Side-chain replacements in a minibinder designed against SigX

The target was the RNA polymerase sigma factor SigX from Eubacteriales, or possibly one domain of it. The site was largely helical, with aromatic and aliphatic patches set among charged side chains.

Target sequence: MNNSEFELVYQKYAKQLFYFLLKLCGDYDMAEDLAQETFMRAYQSIDSFRGDCRLDVWLCQIGKNLFYNQQRRDDRLAGSDGMEKMPGKENIEEATIRSHMARDVIKQVRTVPEPYQTVFLLRIILEYDYKKIGECYGNSDVWARVVFYRAKNMLQKKLKEELHYEV

Starting binder, 86 residues in four helices: MSLSPKELYDAAQKLLKLMDKSRDDETFDEFRKIFHALPKPDRELVMFMILAMILNRFLNGGDDDDDDIEDLLDDDDDDDDDDDDD

Folding the sequences together gives this model.
């Protein structure tokens, strides 16, 4: 695929990529920056792209890797989770706990090996059904269901081992 | 932190619904308008509320898809499928 063809196809997927990154990072401006950097990286690498997976999956893989690399850097510079607890204990406190847990889950996904990491994010963030995930990998919907199930189990184990605080 | 918990939840649901709809310019512009109308400190919290809503569908077992998996794992006595994964 040449660069002119890539630009046309990228326009087809740009909004989906932005929403994927926005859900992943929770920050509008960061999602825009990651989407722009994803385009640049993909543009530089498009001649290496073999079509082994769908282009939208490939863009998401680049974008998530950029996100997780930035997250590692930010973790080392900031040192803490940074989110203060909200006032109150009732529904507010429970929503805050679920929000922290959701962030922790996404943070732990970076430790899961492929293809489990990408399949988990395709299912959760892009809401691809198992048939579509299977097609992206040249596999069945059954394969995708098994891979996603194993990814969930890996994450649950990591959450217990790494985040023993009051989850 | 100017929005009430109900207002935060309502915003999260509306934004999630827009993100699930068509990826056309009109829907995207509506998403941007609603998102940027949120007070700045609420924006990140709303996004993580959205993520929590999404994860709750898949991690807490309210989804019946996982009940079928155990049967599928038991039927894997043929090794031909392993050759195609990598």
């Amino acid at each position: 695929m040449n660069n002119s063809e890539f630009e046309l196809v990228y326009q087809k997927y740009a909004k989906q990529l932005f929403y994927f990154l926005l859900k992943l990072c929770g920050d509008y401006d960061m999602a825009e920056d990651l989407a722009q950097e994803t385009f640049m990286r993909a543009y530089q690498s498009i001649d290496s792209f073999r079509g082994d997976c769908r282009l939208d999956v490939w863009l998401c893989q680049i974008g998530k890797n950029l996100f997780y690399n930035q997250q590692r850097r930010d973790d080392r510079l900031a040192g803490s989770d940074g989110m203060e607890k909200m006032p109150g204990k009732e529904n507010i406190e429970e929503a805050t706990i679920r929000s922290h847990m959701a962030r922790d889950v996404i943070k732990q996904v970076r430790t899961v090996p492929e293809p489990y990491q990408t399949v988990f994010l395709l299912r959760i963030i892009l809401e691809y059904d198992y048939k579509k995930i299977g097609e992206c990998y040249g596999n069945s919907d059954v394969w995708a269901r098994v891979v996603f199930y194993r990814a969930k189990n890996m994450l649950q184990k990591k959450l217990k081992e790494e985040l023993h605080y009051e989850v | 932190m100017s929005l009430s918990p109900k207002e935060l939840y309502d915003a999260a649901q509306k934004l999630l619904k827009l993100m699930d709809k068509s990826r056309d310019d009109e829907t995207f512009d509506e998403f941007r308008k609603i998102f940027h109308a949120l007070p700045k400190p609420d924006r990140e919290l709303v996004m993580f509320m959205i993520l929590a809503m999404i994860l709750n569908r898949f991690l807490n077992g309210g989804d019946d898809d996982d009940d079928d998996i155990e049967d599928l794992l038991d039927d894997d006595d043929d090794d031909d499928d392993d050759d195609d994964d990598d």

All structures were computed, and every effect was inferred by comparing modelled interfaces, not by measurement. Each trial altered the best design so far, called the template.

Trial 1 made the replacement D65W in binder helix 4, where the aspartate formed a salt bridge with target R123, lay against Y130 and made a backbone hydrogen bond to R145. The change was predicted to boost binding and entered the template. The tryptophan rested on target I124 and F148, and contacts around binder F58 rearranged. Added nonpolar contact may have outweighed the lost polar bonds in this particular template.

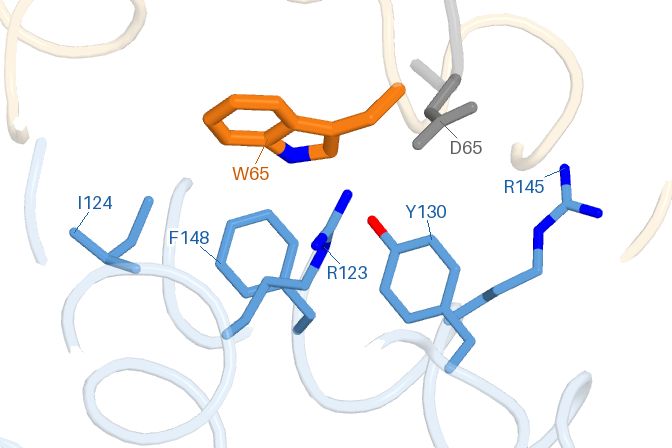
Binder D65W, with the old side chain in gray, the new one in orange and target R123, I124, Y130, R145 and F148 in blue. In every panel, a dashed line is a polar contact in that particular model; the discussion ignores those that don't recur across predictions.

Trial 2 introduced L18S in binder helix 1, at a leucine that only grazed target Y19. It was predicted to diminish binding greatly and was discarded. The serine had no stable target contact. So small a loss at the interface hardly explained the result; a nonpolar residue may have been needed here to support the binder's own fold.

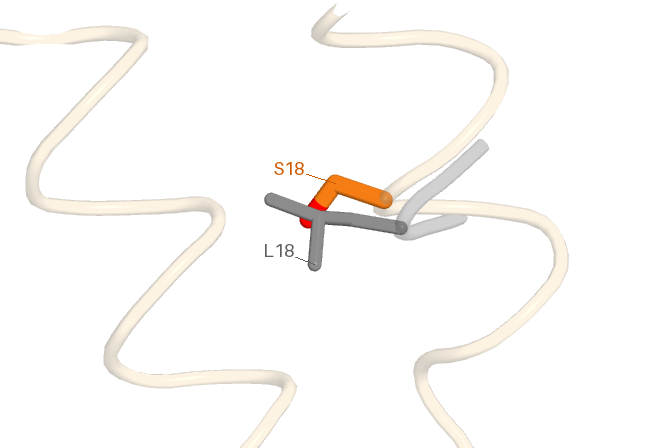
Binder L18S, with no target residue near enough to draw.

In trial 3, D25G removed an aspartate of binder helix 2 that formed a salt bridge with target K15. This was predicted to diminish binding sharply, and the template stood. Glycine made no lasting contact, although binder M19 and S22 gained contacts with target L22 and Y19, respectively. The lost charge pair and a looser backbone were both plausible causes.

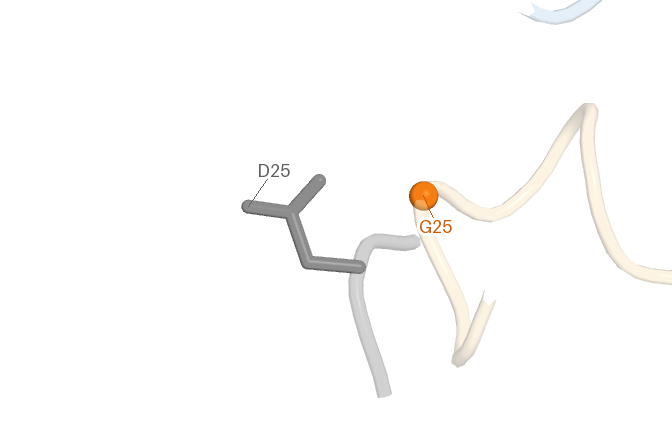
Binder D25G, with the old binder superimposed on the new pose and no target residue close enough to show.

Trial 4 combined L55V in binder helix 3 with E70R in helix 4. The leucine sat among target A102, V105, I106 and I124, while the glutamate brushed Y149. The pair was predicted to diminish binding greatly and was dropped. Valine reached only target A102 and V105, and arginine lay against Y149 with a hydrogen bond. The shorter valine probably underfilled a hydrophobic pocket, though this trial alone could not separate the replacements.

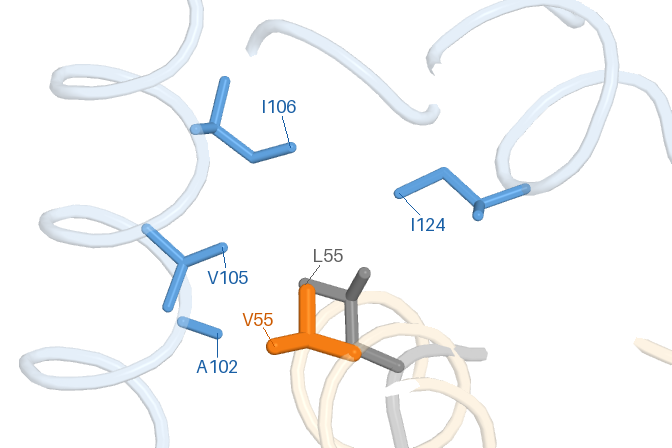
Binder L55V among target A102, V105, I106 and I124.

Trial 5 tested F58K in binder helix 3, where the ring was surrounded by target V105, F120, K152, L155, Q156 and L159. Predicted to diminish binding severely, the replacement was not kept. The pose shifted, and the lysine met target I124 and formed a salt bridge with E127, close to the like charge of R123. The new ion pair apparently could not compensate for vacating a largely nonpolar pocket.

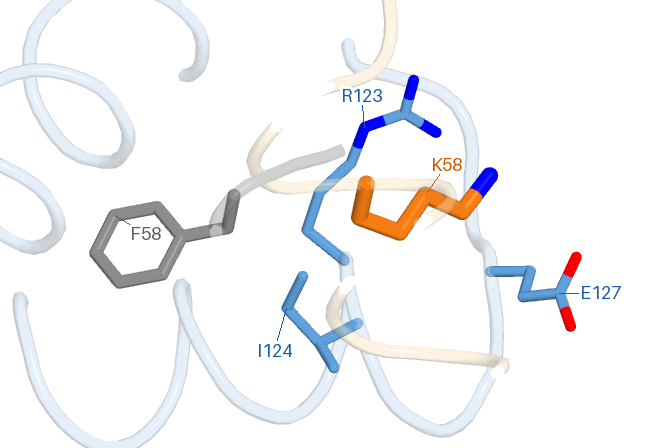
Binder F58K near target R123, I124 and E127, with the old binder superimposed on the new pose.

Trial 6 paired F48A in binder helix 3 with I69A in helix 4. The phenylalanine had contacted target G26 and R103, and the isoleucine R145, V146 and Y149. Together the replacements were predicted to boost binding, and both were carried forward. Binder A48 only skimmed target S99 and R103, while binder A69 stayed against target Y149. The reduced contacts did not explain the gain. Relief of crowding was possible, but neither replacement could be credited alone.

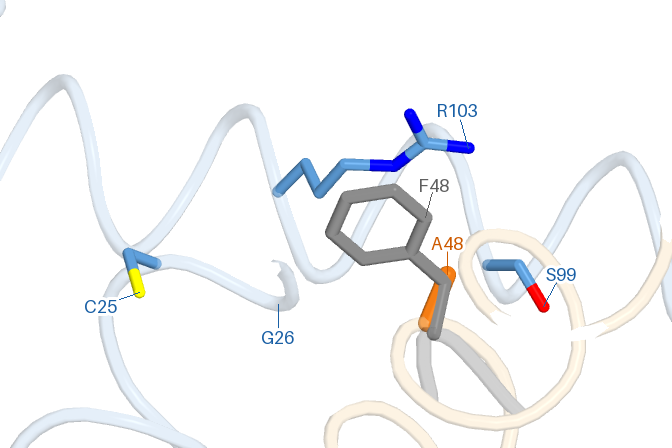
Binder F48A beside target C25, G26, S99 and R103.

In trial 7, I54L altered a residue of binder helix 3 that touched target K23 and I124. This was predicted to boost binding, and the variant became the template. The leucine kept target K23 and met E127 in place of I124. Branching farther from the backbone may have suited both the helix and the space between these long target side chains.

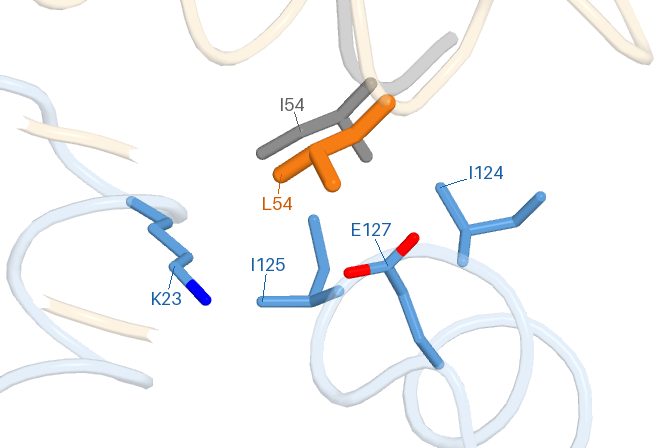
Binder I54L with target K23, I124, I125 and E127.

Trial 8 joined H36F in binder helix 2 to the reversion W65D. The histidine lay against target Y28, and the tryptophan against I124 and F148. Predicted binding was about the same, so the template was retained. Phenylalanine kept the Y28 contact, the aspartate regained its salt bridge with target R123, and binder D68 paired with target R145. In this template, the charge pairs may have been worth about as much as the tryptophan's packing.

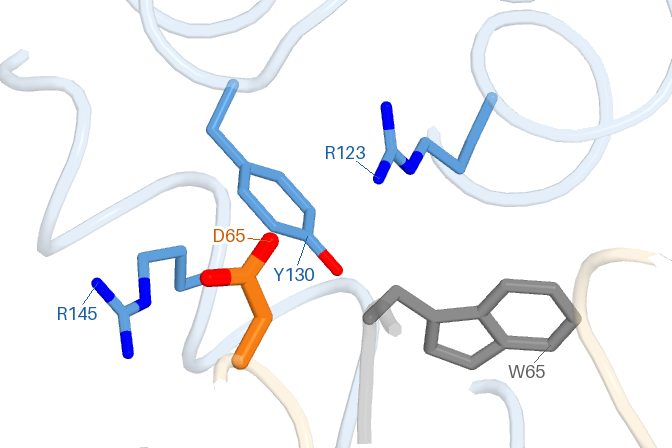
Binder W65D near target R123, Y130 and R145, with the old binder superimposed on the new pose.

Trial 9 made L16I in binder helix 1 and L59G in helix 3. The first leucine had marginal contact with target K23, and the second rested on A102. The combination was predicted to diminish binding greatly and was rejected. The binder could not be placed reliably, leaving its new contacts unknown. Glycine may have destabilized helix 3, but an effect of the isoleucine could not be excluded.

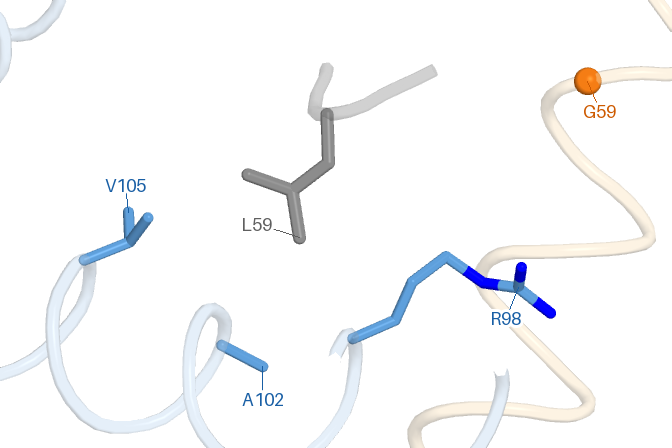
Binder L59G near target R98, A102 and V105, with the variant superimposed on the earlier design's pose.

Trial 10 applied E70R alone, at a binder glutamate that by then had no persistent target contact. It was predicted to leave binding essentially unchanged and was not adopted. The arginine likewise found no partner. This pointed to L55V as the likelier cause of the loss in trial 4, although the template had since changed.

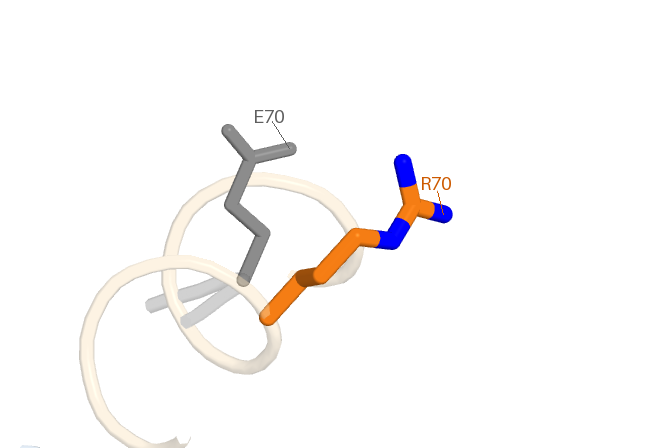
Binder E70R, with no target residue near enough to draw.

In trial 11, L45I replaced a leucine of binder helix 3 that lacked any stable target contact. Modelled binding hardly moved, and the leucine stayed. Isoleucine reached target M86 and K89, and binder L55 gained target I106. The contacts at position 45 were perhaps too peripheral to matter.

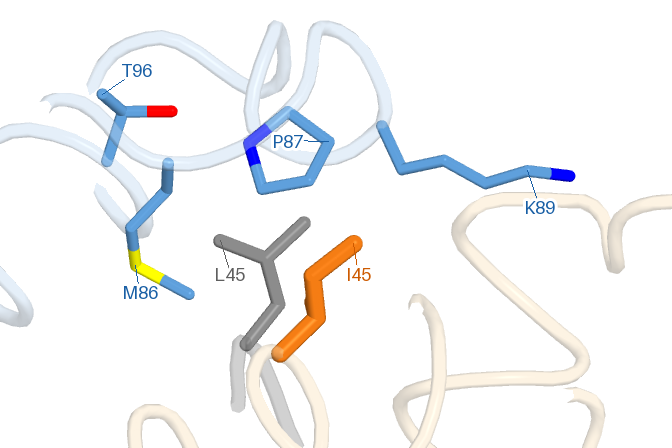
Binder L45I beside target M86, P87, K89 and T96.

Trial 12 combined D20G in binder helix 1 with R23Y in the following loop. The aspartate formed a salt bridge with target K23 but lay near the like charge of E127, and the arginine leaned on target K15. The pair was predicted to boost binding and joined the template. Glycine had no lasting contact, whereas tyrosine lay across target K15, Q16 and Y19 and hydrogen bonded to Q16. Broader packing, reduced charge repulsion or both may have contributed; the replacements were not tested apart.

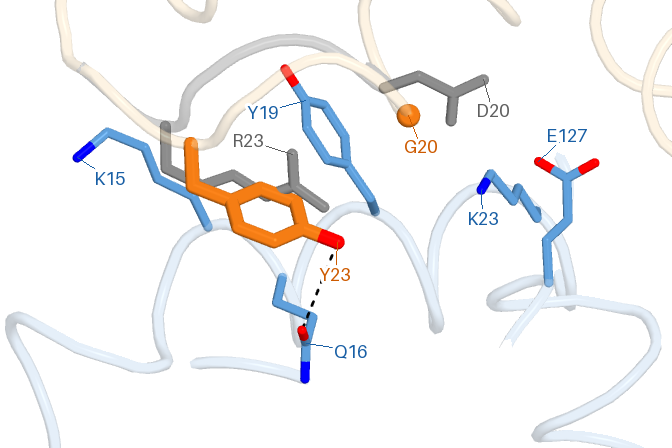
Binder R23Y and D20G with target K15, Q16, Y19, K23 and E127.

Trial 13 tested H36F alone, at the binder histidine adjoining target Y28. No appreciable change in binding was predicted, and the template stood. The phenylalanine touched the same tyrosine, and binder N60 gained a hydrogen bond to target R98. Either ring seemed adequate, suggesting that the two replacements in trial 8 had not simply cancelled each other.

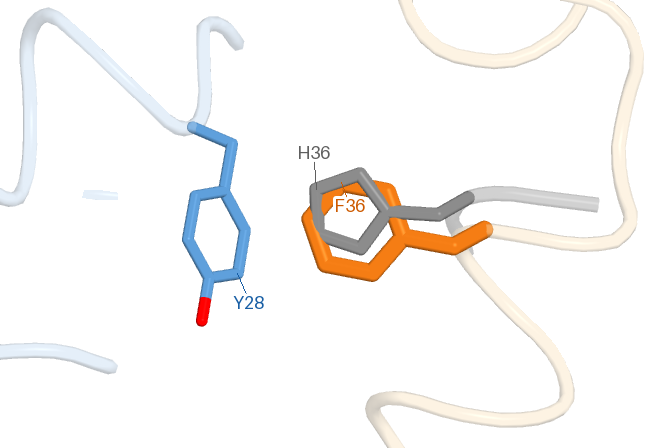
Binder H36F next to target Y28.

Trial 14 brought together L8I in binder helix 1 and L55F in helix 3. The first leucine had no regular target contact, while the second sat among target A102, V105, F120 and I124. Predicted binding remained about level, and neither was kept. The isoleucine grazed target K89, and the phenylalanine added I106 and I125 to the existing contacts. Elsewhere helix 3 gained contacts, but binder Y23 lost target K15. The pocket appeared to accept a larger residue, though leucine probably filled it well enough.

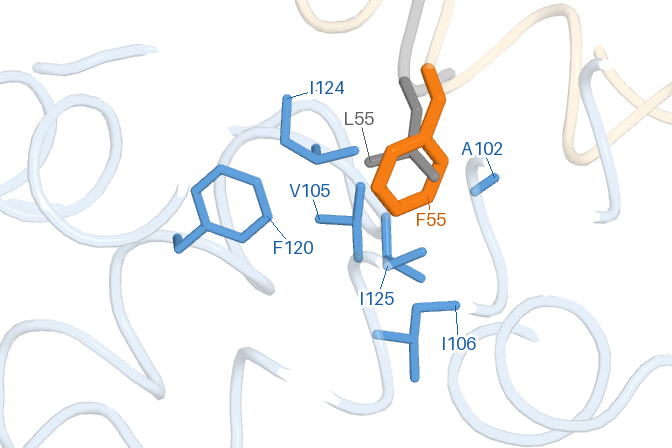
Binder L55F among target A102, V105, I106, F120, I124 and I125.

In trial 15, L18V changed the binder leucine that lightly touched target Y19. The replacement was predicted to have little effect on binding and was not retained. Valine made no stable target contact, and a few contacts shifted elsewhere. Because serine had also lost the Y19 contact yet fared far worse, nonpolar character within the binder was probably what mattered.

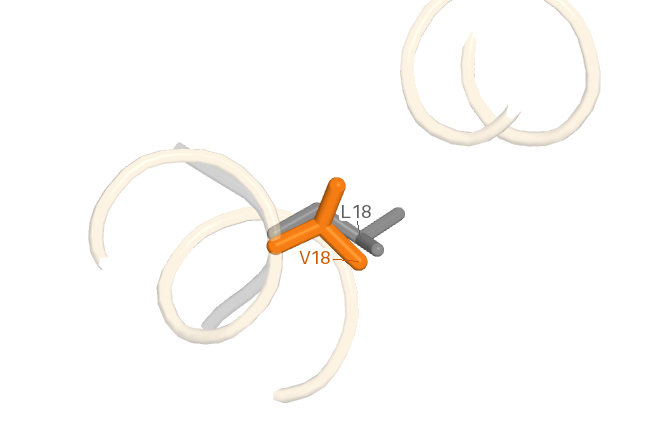
Binder L18V, with no target residue close enough to show.

Trial 16 repeated L45I on the newer template, where the binder leucine skirted target M86, P87, I92 and S99. Binding was again predicted to be much the same, leaving the template as it was. Isoleucine settled against target M86, and binder N60 hydrogen bonded to target R98. This loop-rich edge of the site seemed indifferent to the choice of isomer.

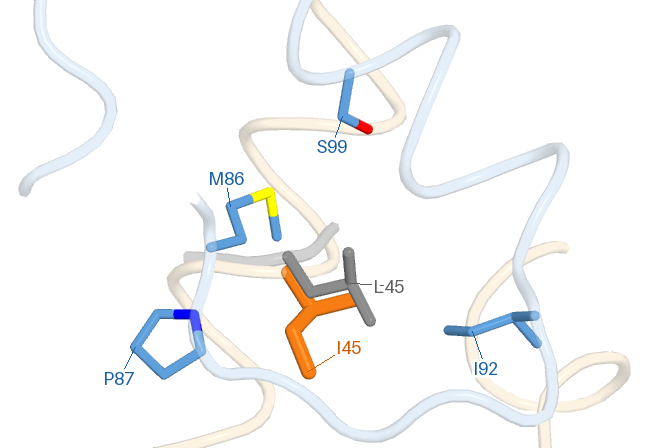
Binder L45I beside target M86, P87, I92 and S99.

Trial 17 introduced L59F in binder helix 3, where leucine made glancing contact with target M101, A102, V105 and V167. The variant roughly matched the template in predicted binding and was set aside. The ring lay more fully against target M101, V105 and V167, and binder E70 gained a hydrogen bond to target Y149. The contacts did not explain why no benefit followed.

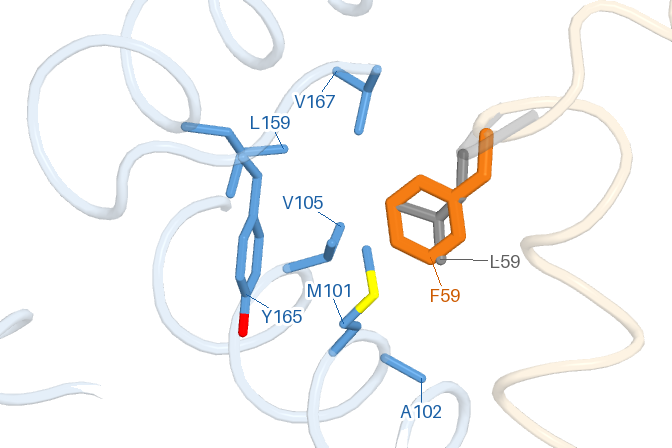
Binder L59F with target M101, A102, V105, L159, Y165 and V167.

Trial 18 made A52S in binder helix 3, at an alanine resting against target R98. It was predicted neither to boost nor to diminish binding appreciably, and alanine was kept. Serine only brushed target R98 and A102, suggesting that a small residue sufficed whether polar or not.

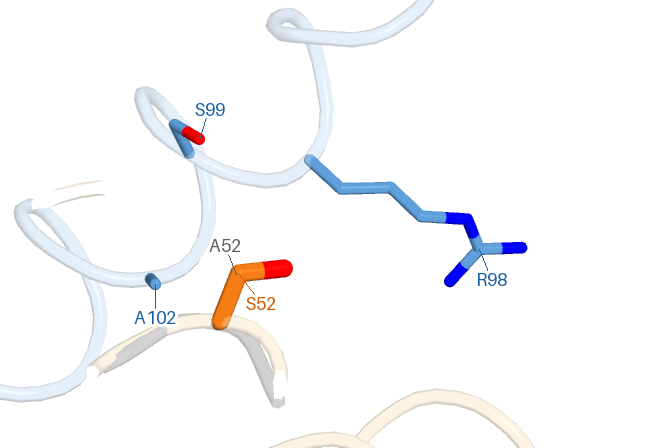
Binder A52S near target R98, S99 and A102.

The best design was the template from trial 12, carrying D20G, R23Y, F48A, I54L, D65W and I69A. Together these were predicted to boost binding greatly over the start, and the interface was modelled with confidence.

Final binder sequence: MSLSPKELYDAAQKLLKLMGKSYDDETFDEFRKIFHALPKPDRELVMAMILAMLLNRFLNGGDDWDDDAEDLLDDDDDDDDDDDDD

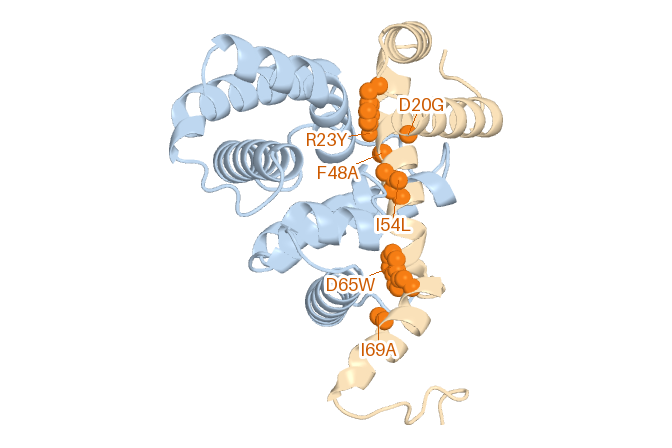
The final complex, with the target in pale blue, the binder in pale orange and side chains that differ from the start as orange spheres.

Overall, the predictions favored a hydrophobic face on binder helix 3. Position 55 suited leucine, or apparently phenylalanine, against target A102, V105, F120 and I124. Position 58 suited phenylalanine against target F120, L155 and L159, and position 54 favored leucine over isoleucine beside target K23 and E127. On the target surface from K15 to Y28, the favored design paired binder D25 with K15 and covered the nearby side chains with binder M19, F28, F31 and F35, which were never varied. Binder Y23 was favored there in company with G20.

At the margins, the predictions favored alanines at binder positions 48 and 69 as a pair, while the advantage of W65 seemed to depend on the template. Extra contact at positions 45 and 59 brought no evident gain. The changes to avoid were a polar residue such as serine at 18, loss of the aspartate at 25, a charged residue such as lysine at 58 and, less certainly because they came in pairs, a shorter side chain at 55 or glycine at 59.